# Mutating a nanobody against an HxlR family transcriptional regulator

The target is an HxlR family transcriptional regulator from Bacteroidota.

Target sequence: MATQVKLSSSNAYNLTVLAASCNVNDILKAISPRWKMQILCKISSGTSQFSRLKDLFPTLSDQILGKRLAELVTEELVIKKQVPGTVPLQTSYIATPKGMALMEIMDQLHEWGEKEW

Starting nanobody, numbered sequentially along the chain: QVQLVESGGALVQPGGSLRLSCAASGFTSSFYEMSWYRQAPGKEREWVAAIYSYGGRPSYEDSVKGRFTISRDDARNTVYLQMNSLKPEDTAVYYCARAEYEEGEFEDYWGQGTQVTVSS

Folding the sequences together gives this model.
């Protein structure tokens, strides 16, 4: 994602540095929505159906749960799939390698926070 | 040719124990999820336990937590389900399932199932 740069050479350099470093802030913004990482955490522990996730987060509306799941799928952190042999056909979510790697980072952040925060 | 073969199903009395095995062969991906499902007569197939090939902790359905343990032996490409304190409600055909990750997608594979019967 490119930042438009102005003529000042010092200002232009600073904007270039900020553009390179802002990726971390964009990542933090993407993972900070309420419930999003908690939902990913449950999915990364095992394949989870919408109804089971709803039971785990009883104060979470169906609309918000659905939105978070769609975000996780769009960002390739989970994949939506179906469980054969169920009637009606049950949908479940499974964590991708990208989602598992993110959860490892989150586990490390949690561990650090318990020690230092 | 890929294959999942379950074994270890048996008739057992309440309170007893069984260990199910699921041997996998022919799979090439290093990232996958192995899971156990069960289906009792007249009921929907339900998830029991799962373990990822990488990173994750084992996970369990609430009714089996503390009684069942899923584990894997990477050298033998086999996943186990140790079932302790068995109850009549655990009677079902148990299926091994593997979600194989390849090129941004999961491919699902299922074994034939092994019968577990818990009765007096």
């Amino acid at each position: 994602m490119a930042t438009q740069v102005k003529l000042s050479s010092s200002n232009a350099y600073n904007l270039t540095v900020l553009a390179a470093s802002c990726n971390v802030n964009d990542i933090l913004k993407a993972i900070s929505p309420r419930w999003k990482m908690q939902i990913l955490c449950k999915i990364s522990s095992g394949t989870s159906q919408f109804s089971r996730l709803k039971d785990l987060f009883p104060t979470l509306s169906d609309q918000i749960l659905g939105k978070r799941l769609a975000e996780l799928v769009t960002e390739e952190l989970v994949i939506k799939k179906q469980v054969p042999g169920t009637v009606p056909l049950q949908t479940s979510y499974i964590a991708t390698p990208k989602g598992m790697a993110l959860m490892e980072i989150m586990d490390q952040l949690h561990e650090w926070g318990e020690k230092e925060w | 040719q890929v294959q999942l073969v379950e074994s270890g199903g048996a008739l057992v009395q309440p309170g007893g124990s069984l260990r199910l095995s699921c041997a996998a062969s022919g799979f090439t991906s290093s990232f996958y999820e192995m899971s156990w499902y069960r289906q009792a007569p007249g009921k929907e197939r339900e998830w029991v336990a799962a373990i990822y090939s990488y990173g994750g902790r084992p996970s369990y359905e609430d009714s089996v937590k503390g009684r069942f343990t899923i584990s894997r032996d990477d050298a033998r490409n086999t996943v186990y389900l140790q079932m302790n304190s068995l109850k009549p409600e655990d009677t079902a055909v148990y299926y091994c399932a593997r979600a194989e990750y390849e090129e941004g997608e999961f491919e699902d594979y299922w074994g034939q199932g092994t019968q577990v019967t818990v009765s007096s």

All structures and effects on binding here are computed from a model's view of the interface, and none is measured.

## 1. F106K

The starting nanobody is the first template. Its F106, in CDR3, lies against target I79, I94, A95 and T96. With lysine here, predicted affinity falls sharply, and the complex cannot be modelled with confidence. This patch is largely nonpolar, so a flexible, charged side chain probably covers it poorly compared with an aromatic ring.

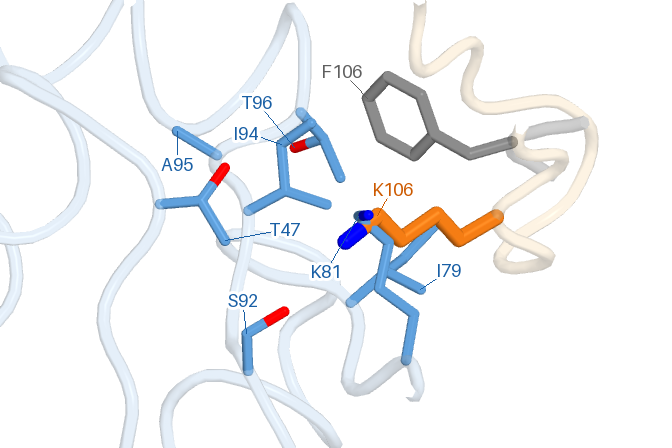
F106K laid onto the template's pose beside target I79, I94, A95 and T96, with the old side chain gray, the new one orange and target residues blue. The close-ups each come from a single predicted structure, whose polar contacts are dashed; only those that persist from model to model count as bonds in the text.

## 2. G56L

G56 in the binder's CDR2 only grazes target S44 and M100. The leucine variant underperforms badly in silico and has no reliable placement. The loop may need glycine's backbone freedom, or there may be no room for a branched side chain.

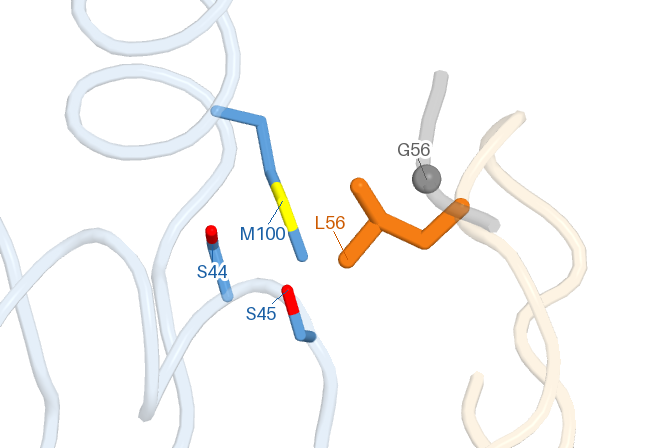
G56L near target S44, S45 and M100.

## 3. F31N+E33H

Both mutations are in CDR1. Binder F31 rests on target T96, P97 and M100, while binder E33 touches target I94 and hydrogen-bonds to the side chain and backbone of target T47. The pair is computed to be strongly unfavorable, leaving the binding mode uncertain. Losing the ring over proline and methionine is a plausible cause, but its effect cannot be separated from that of the histidine.

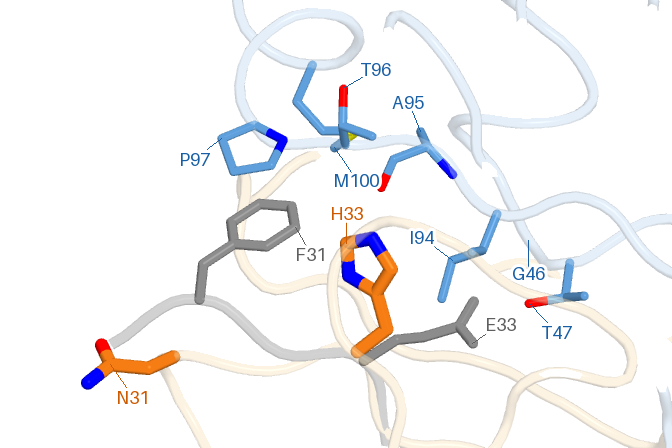
F31N+E33H overlaid on the template's pose, with target T47, I94, T96, P97 and M100.

## 4. Y52V

Y52 in CDR2 hydrogen-bonds to the target backbone at I43 and A95 and nestles against target S44, I94, A95 and M100. Predicted affinity is much lower with valine, and no dependable pose emerges. Tyrosine bridges separate stretches of the target chain, which a short side chain with no hydroxyl is unlikely to manage.

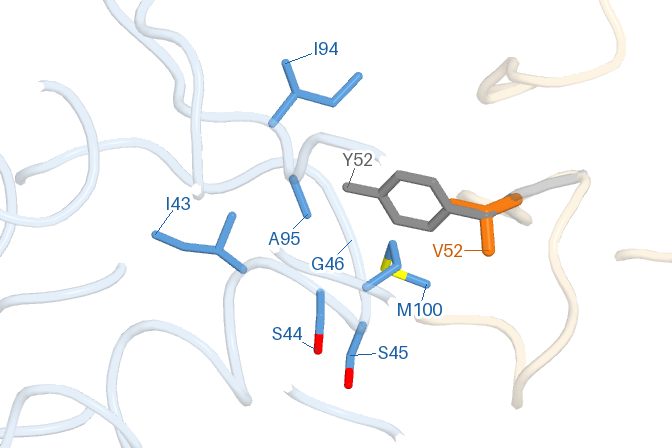
Y52V placed on the template's pose among target I43, S44, I94, A95 and M100.

## 5. Y101N

The binder's Y101, in CDR3, covers target T96 and P97. Changing it to asparagine makes predicted affinity fall steeply. The model is too uncertain to show new contacts. Aromatic rings often stack well on proline, and a small polar amide probably cannot supply that surface.

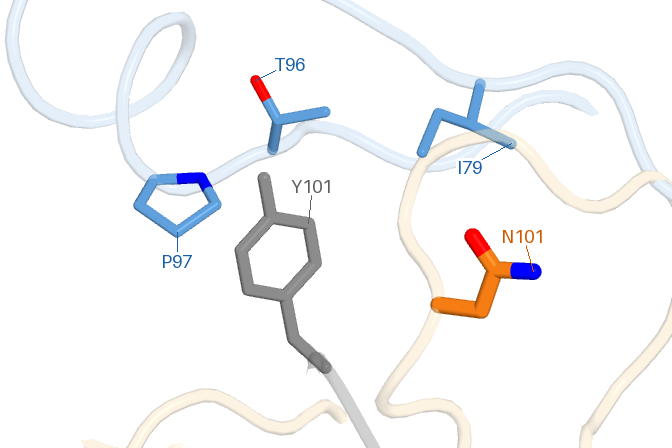
Y101N superimposed on the template's pose next to target I79, T96 and P97.

## 6. Y52I

This variant puts isoleucine in place of the CDR2 tyrosine that bonds to the backbone of target I43 and A95. It underperforms the template in silico, though less severely than valine does. Its position on the target is unresolved. The extra carbon may preserve some nonpolar contact, but isoleucine has no way to replace the hydroxyl.

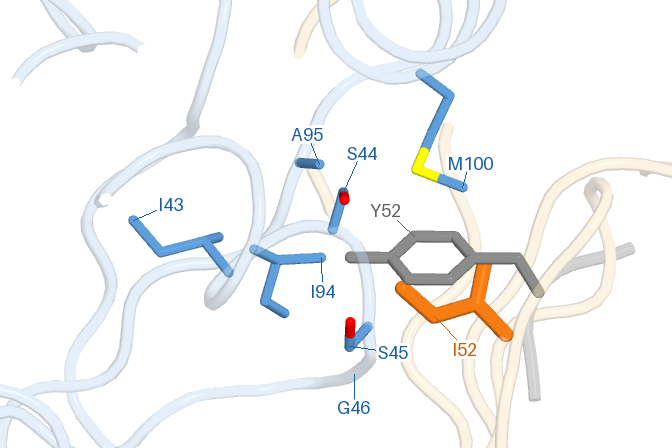
Y52I with target I43, S44, I94, A95 and M100.

## 7. A50Q

A50, at the start of the binder's CDR2, makes only glancing contact with target G46. Glutamine is computed to be unfavorable, and it yields no trustworthy complex. A likely explanation is that the target loop passes too close to admit a longer side chain.

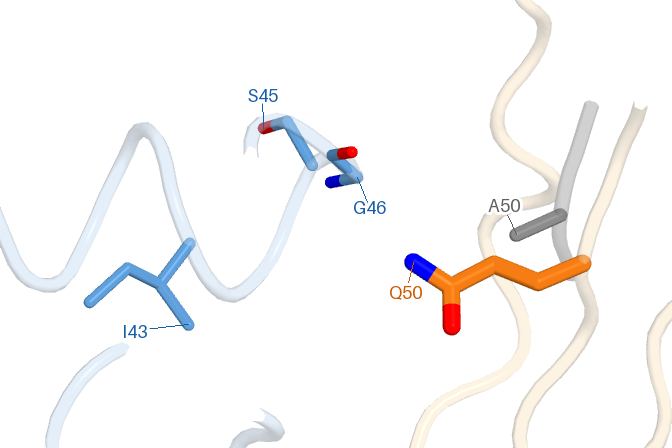
A50Q facing target I43, S45 and G46.

## 8. R57K

R57 in CDR2 forms a salt bridge with D107 on a target helix. Predicted affinity is lower with lysine, and the model cannot say whether the bridge survives. Since the charge is the same, arginine's longer reach and broader hydrogen-bonding group may be what matters.

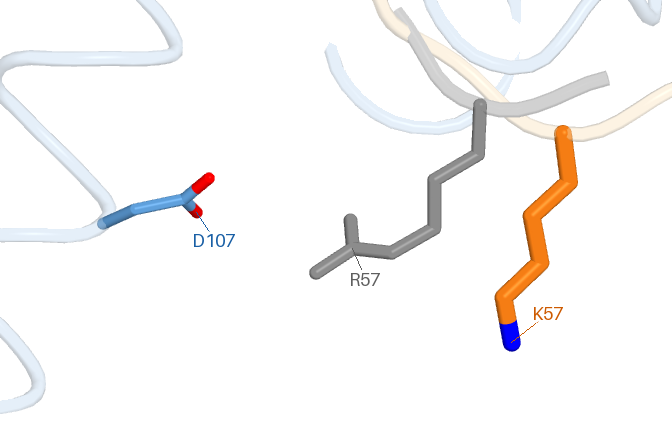
R57K and target D107.

## 9. Y101L

Here leucine replaces the CDR3 tyrosine lying over target T96 and P97. The mutation is computed to be highly unfavorable, with no convincing bound arrangement. Taken with the asparagine result, this suggests that hydrophobicity alone is insufficient and that tyrosine's size or flat shape counts.

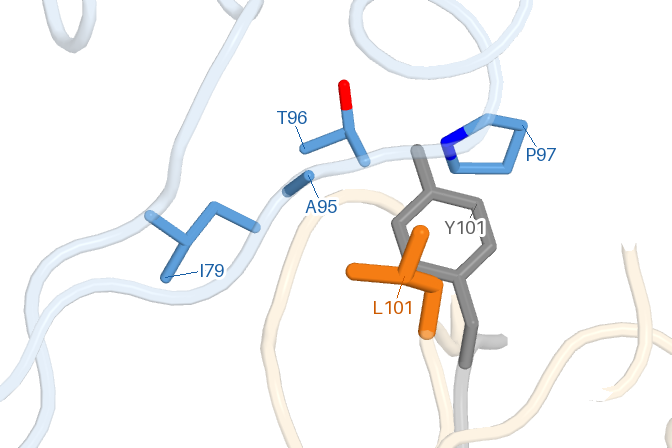
Y101L laid over the template's pose, with target I79, A95, T96 and P97.

## 10. Y52Q+S59Y

In the template's CDR2, Y52 bonds to the backbone of target I43 and A95, and S59 sits against target S45 and bonds to its backbone. Mutating both makes predicted affinity fall a long way. The new contacts cannot be read reliably. Glutamine may miss the ring's packing and the new tyrosine may crowd the target loop, but either could dominate.

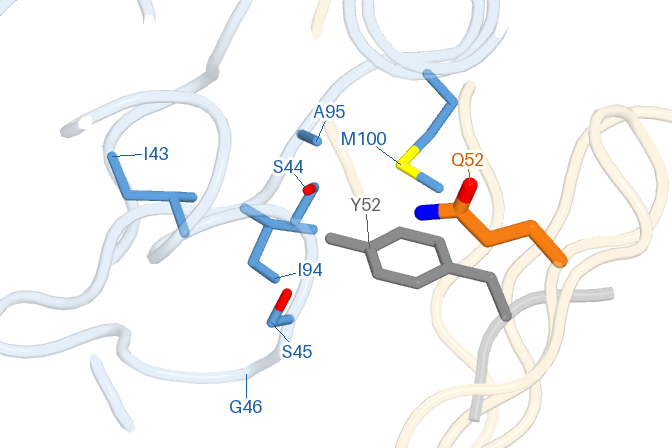
The Y52Q mutation of this pair, with target I43, S44, S45, I94, A95 and M100.

## 11. Y52L+Y101W

This pair changes the CDR2 tyrosine spanning target I43 and A95 and the CDR3 tyrosine on target T96 and P97. It underperforms by a wide margin in silico and settles into no clear pose. Leucine cannot make the old side-chain hydrogen bonds, which could account for the loss, so the result says little about tryptophan alone at binder position 101.

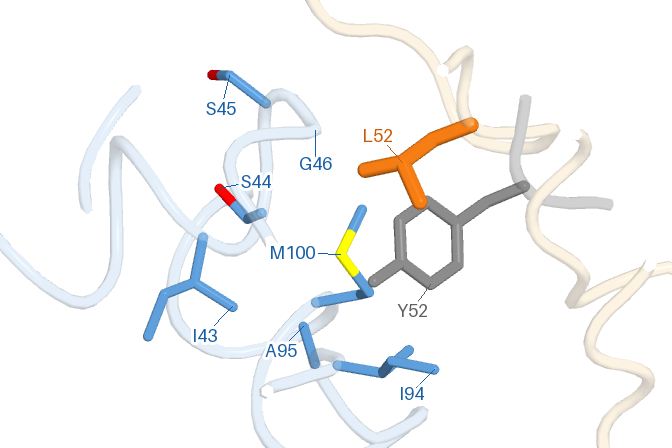
The Y52L mutation of this pair, with target I43, S44, I94, A95 and M100.

## 12. S59Q

Binder S59, which touches target S45 and hydrogen-bonds to its backbone, now changes on its own. Predicted affinity is far lower with glutamine, and the bound geometry is uncertain. Glutamine can also form hydrogen bonds, so the problem is probably its length at a spot where CDR2 runs close to the target.

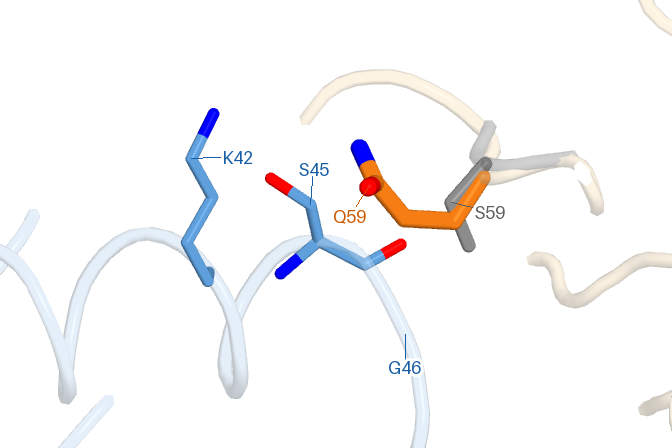
S59Q set onto the template's pose beside target K42, S45 and G46.

## 13. F31Y+G55R

F31 in CDR1 lies on target T96, P97 and M100, while G55 in CDR2 just brushes target M100. Predicted affinity rises with this pair, and the variant becomes the template.

Binder Y31 keeps the ring's contacts, extends them to target A95, and hydrogen-bonds to the backbone of target A95 and T96. Binder R55 stretches across target M100, M103 and E104, with a hydrogen bond to target S44 and a salt bridge to target D107. The added hydroxyl seems suited to the accessible backbone, and the positive charge to the acidic helix, though neither mutation can be credited alone.

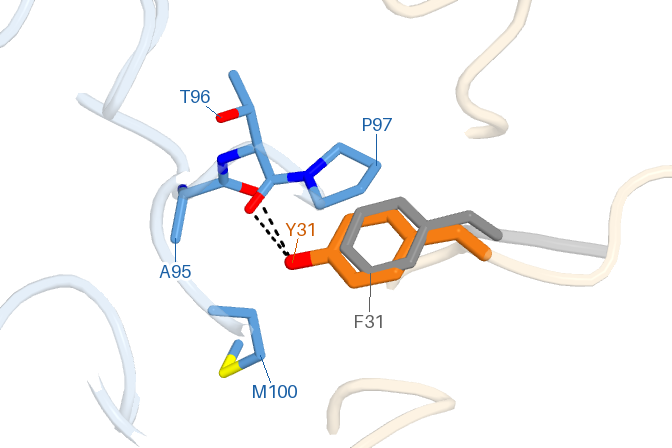
The F31Y mutation of this pair, with target A95, T96, P97 and M100.

## 14. R55F+D108Q

The template's R55 bonds to target S44 and D107 and lies along target M100, M103 and E104. Its D108, in CDR3, forms a salt bridge with target K81. Replacing both is computed to be very unfavorable, and the nanobody can no longer be placed with confidence. Loss of charge pairing is a reasonable explanation, although each site's share is unknown.

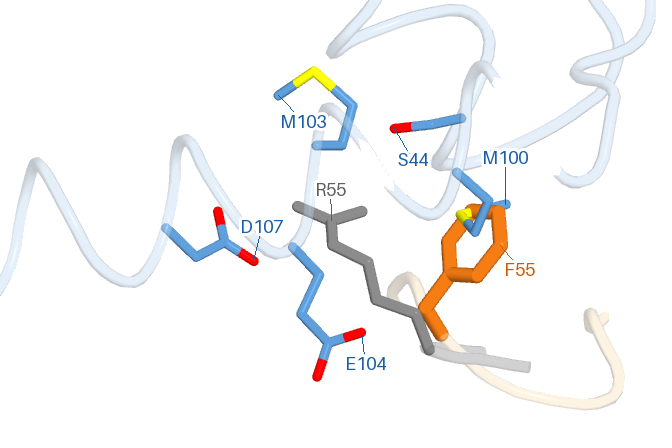
R55F from this pair, overlaid on the template's pose with target S44, M100, M103, E104 and D107.

## 15. Y52R

In the current template, Y52 still bonds to the backbone of target I43 and A95, and it touches target S44, S45, G46, I94, A95 and M100. The arginine variant underperforms heavily in silico, giving no credible pose. Arginine has length and hydrogen-bond donors, but its charge and flexibility probably fit poorly in this uncharged site.

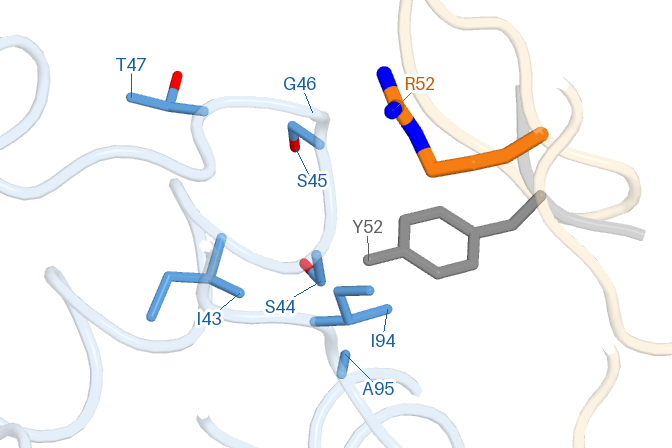
Y52R among target I43, S44, S45, G46, T47, I94 and A95.

## 16. E33M

E33 in CDR1 hydrogen-bonds to the side chain and backbone of target T47 and leans on target I94. Predicted affinity is higher with methionine, so E33M joins the template.

Binder M33 keeps the contact with target I94 and gives up the hydrogen bonds. Elsewhere, binder E44 meets target P88, the backbone of binder R45 bonds to target Q90, and binder D108 reaches target P84, while binder Y101 and F106 lose touch with target T96. Holding a carboxylate beside isoleucine may cost more in lost hydration than its hydrogen bonds repay, though the wider shifts could also contribute.

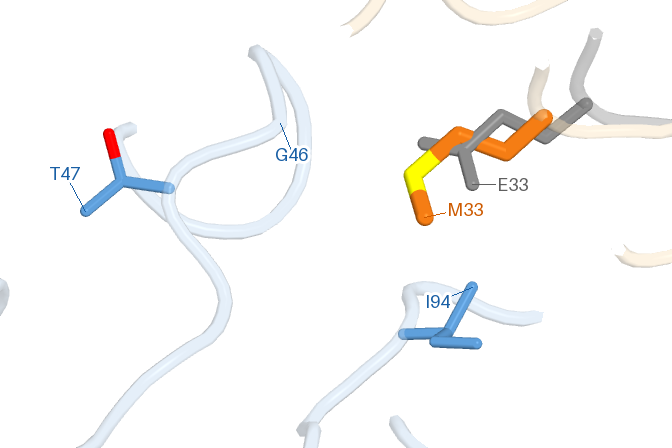
E33M next to target G46, T47 and I94.

## 17. Y52G

Glycine removes the whole side chain of binder Y52, which bonds to the backbone of target I43 and A95 and contacts target S44, S45, I94, A95 and M100. Predicted affinity falls far below the template's, and no well-defined complex remains. The mutation likely leaves a gap in the interface and may also loosen CDR2.

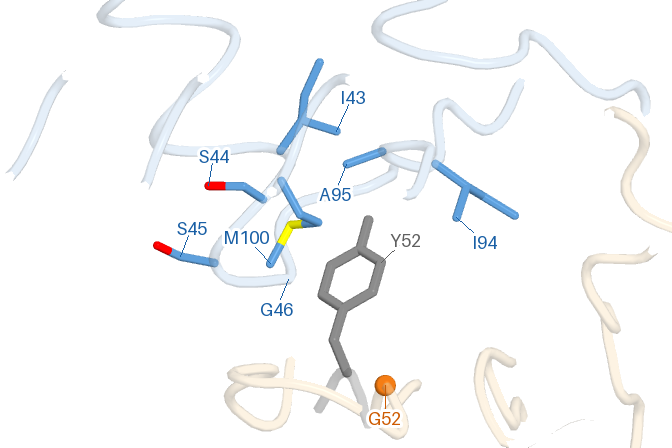
Y52G with target I43, S44, S45, I94, A95 and M100.

## 18. P58H

P58 in CDR2 is only marginally in contact with target S45. The histidine variant outperforms the template in silico and takes its place.

The backbone of binder H58 now hydrogen-bonds to the backbone of target S45. In the framework, binder W47 gains contact with target T47 and Q49, and binder E44 trades its contact with target P88 for a hydrogen bond to target Q90. Binder R45 loses its bond to target Q90, and binder R55 its salt bridge to target D107. Proline restricts the backbone and lacks an amide hydrogen, so the gain may owe more to removing proline than to adding histidine.

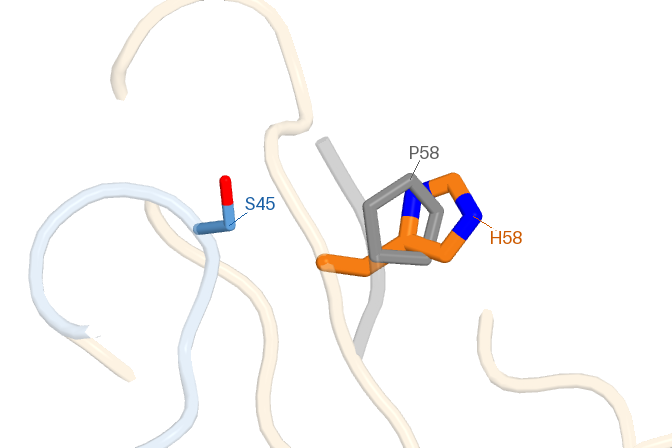
P58H alongside target S45.

## 19. Y31V

Y31 in CDR1 bonds to the backbone of target A95 and T96 and covers those residues along with target P97 and M100. Valine is computed to be strongly unfavorable. It reaches only target P97. Binder E44 also loses its bond to target Q90 and binder W47 leaves target T47 and Q49, although binder D108 gains contact with target P84. Valine appears too short to span this patch, and it has no hydroxyl to offer the backbone.

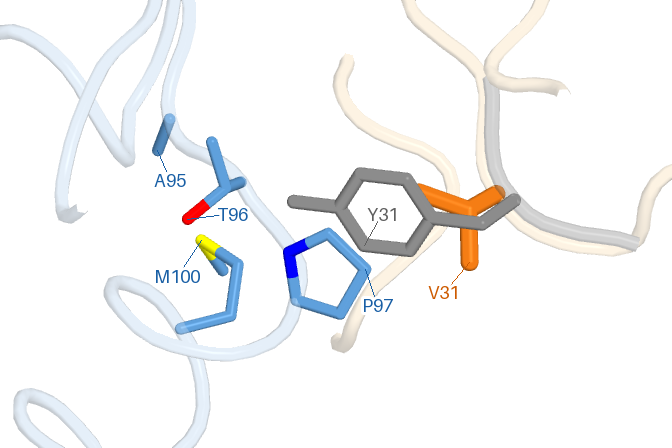
Y31V against target A95, T96, P97 and M100.

## The best design and what this target wants

The best design is variant 18, which carries F31Y+E33M+G55R+P58H and has a much higher predicted affinity than the starting nanobody.

Final sequence: QVQLVESGGALVQPGGSLRLSCAASGFTSSYYMMSWYRQAPGKEREWVAAIYSYRGRHSYEDSVKGRFTISRDDARNTVYLQMNSLKPEDTAVYYCARAEYEEGEFEDYWGQGTQVTVSS

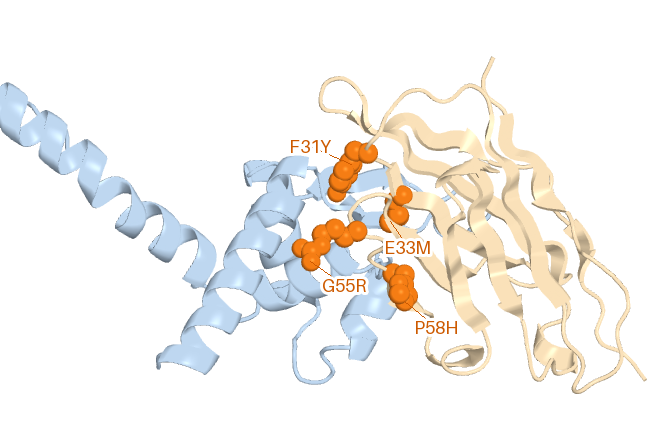
The whole final complex, with the target pale blue, the binder pale orange and the side chains that differ from the start as orange spheres.

The predictions favor aromatic side chains over the target surface formed by I79, I94 through P97, and M100. Binder Y52 and Y31 combine ring packing with hydrogen bonds to the target backbone, and no replacement tried at position 52 matches tyrosine. Binder Y101 and F106 cover the adjoining surface. At binder position 33, beside target I94, nonpolar methionine is preferred to glutamate.

Along the target loop from S44 to T47, the models favor a close approach by CDR2, with small residues at binder A50, G56 and S59 and a backbone free to hydrogen-bond at position 58. Complementary charges complete the site: in the final model, binder R55 pairs with target E104, binder R57 with target D107, and binder D108 with target K81. Of these, only R57 is mutated alone. The binder's framework residues Y37, E44, W47 and W110, and its CDR2 residue Y54, also make contacts, but their preferences are untested.

The changes to avoid, by these predictions, are replacing the aromatic rings with small, aliphatic or charged side chains, adding bulk at binder positions 50, 56 or 59, and assuming that lysine can stand in for arginine at position 57.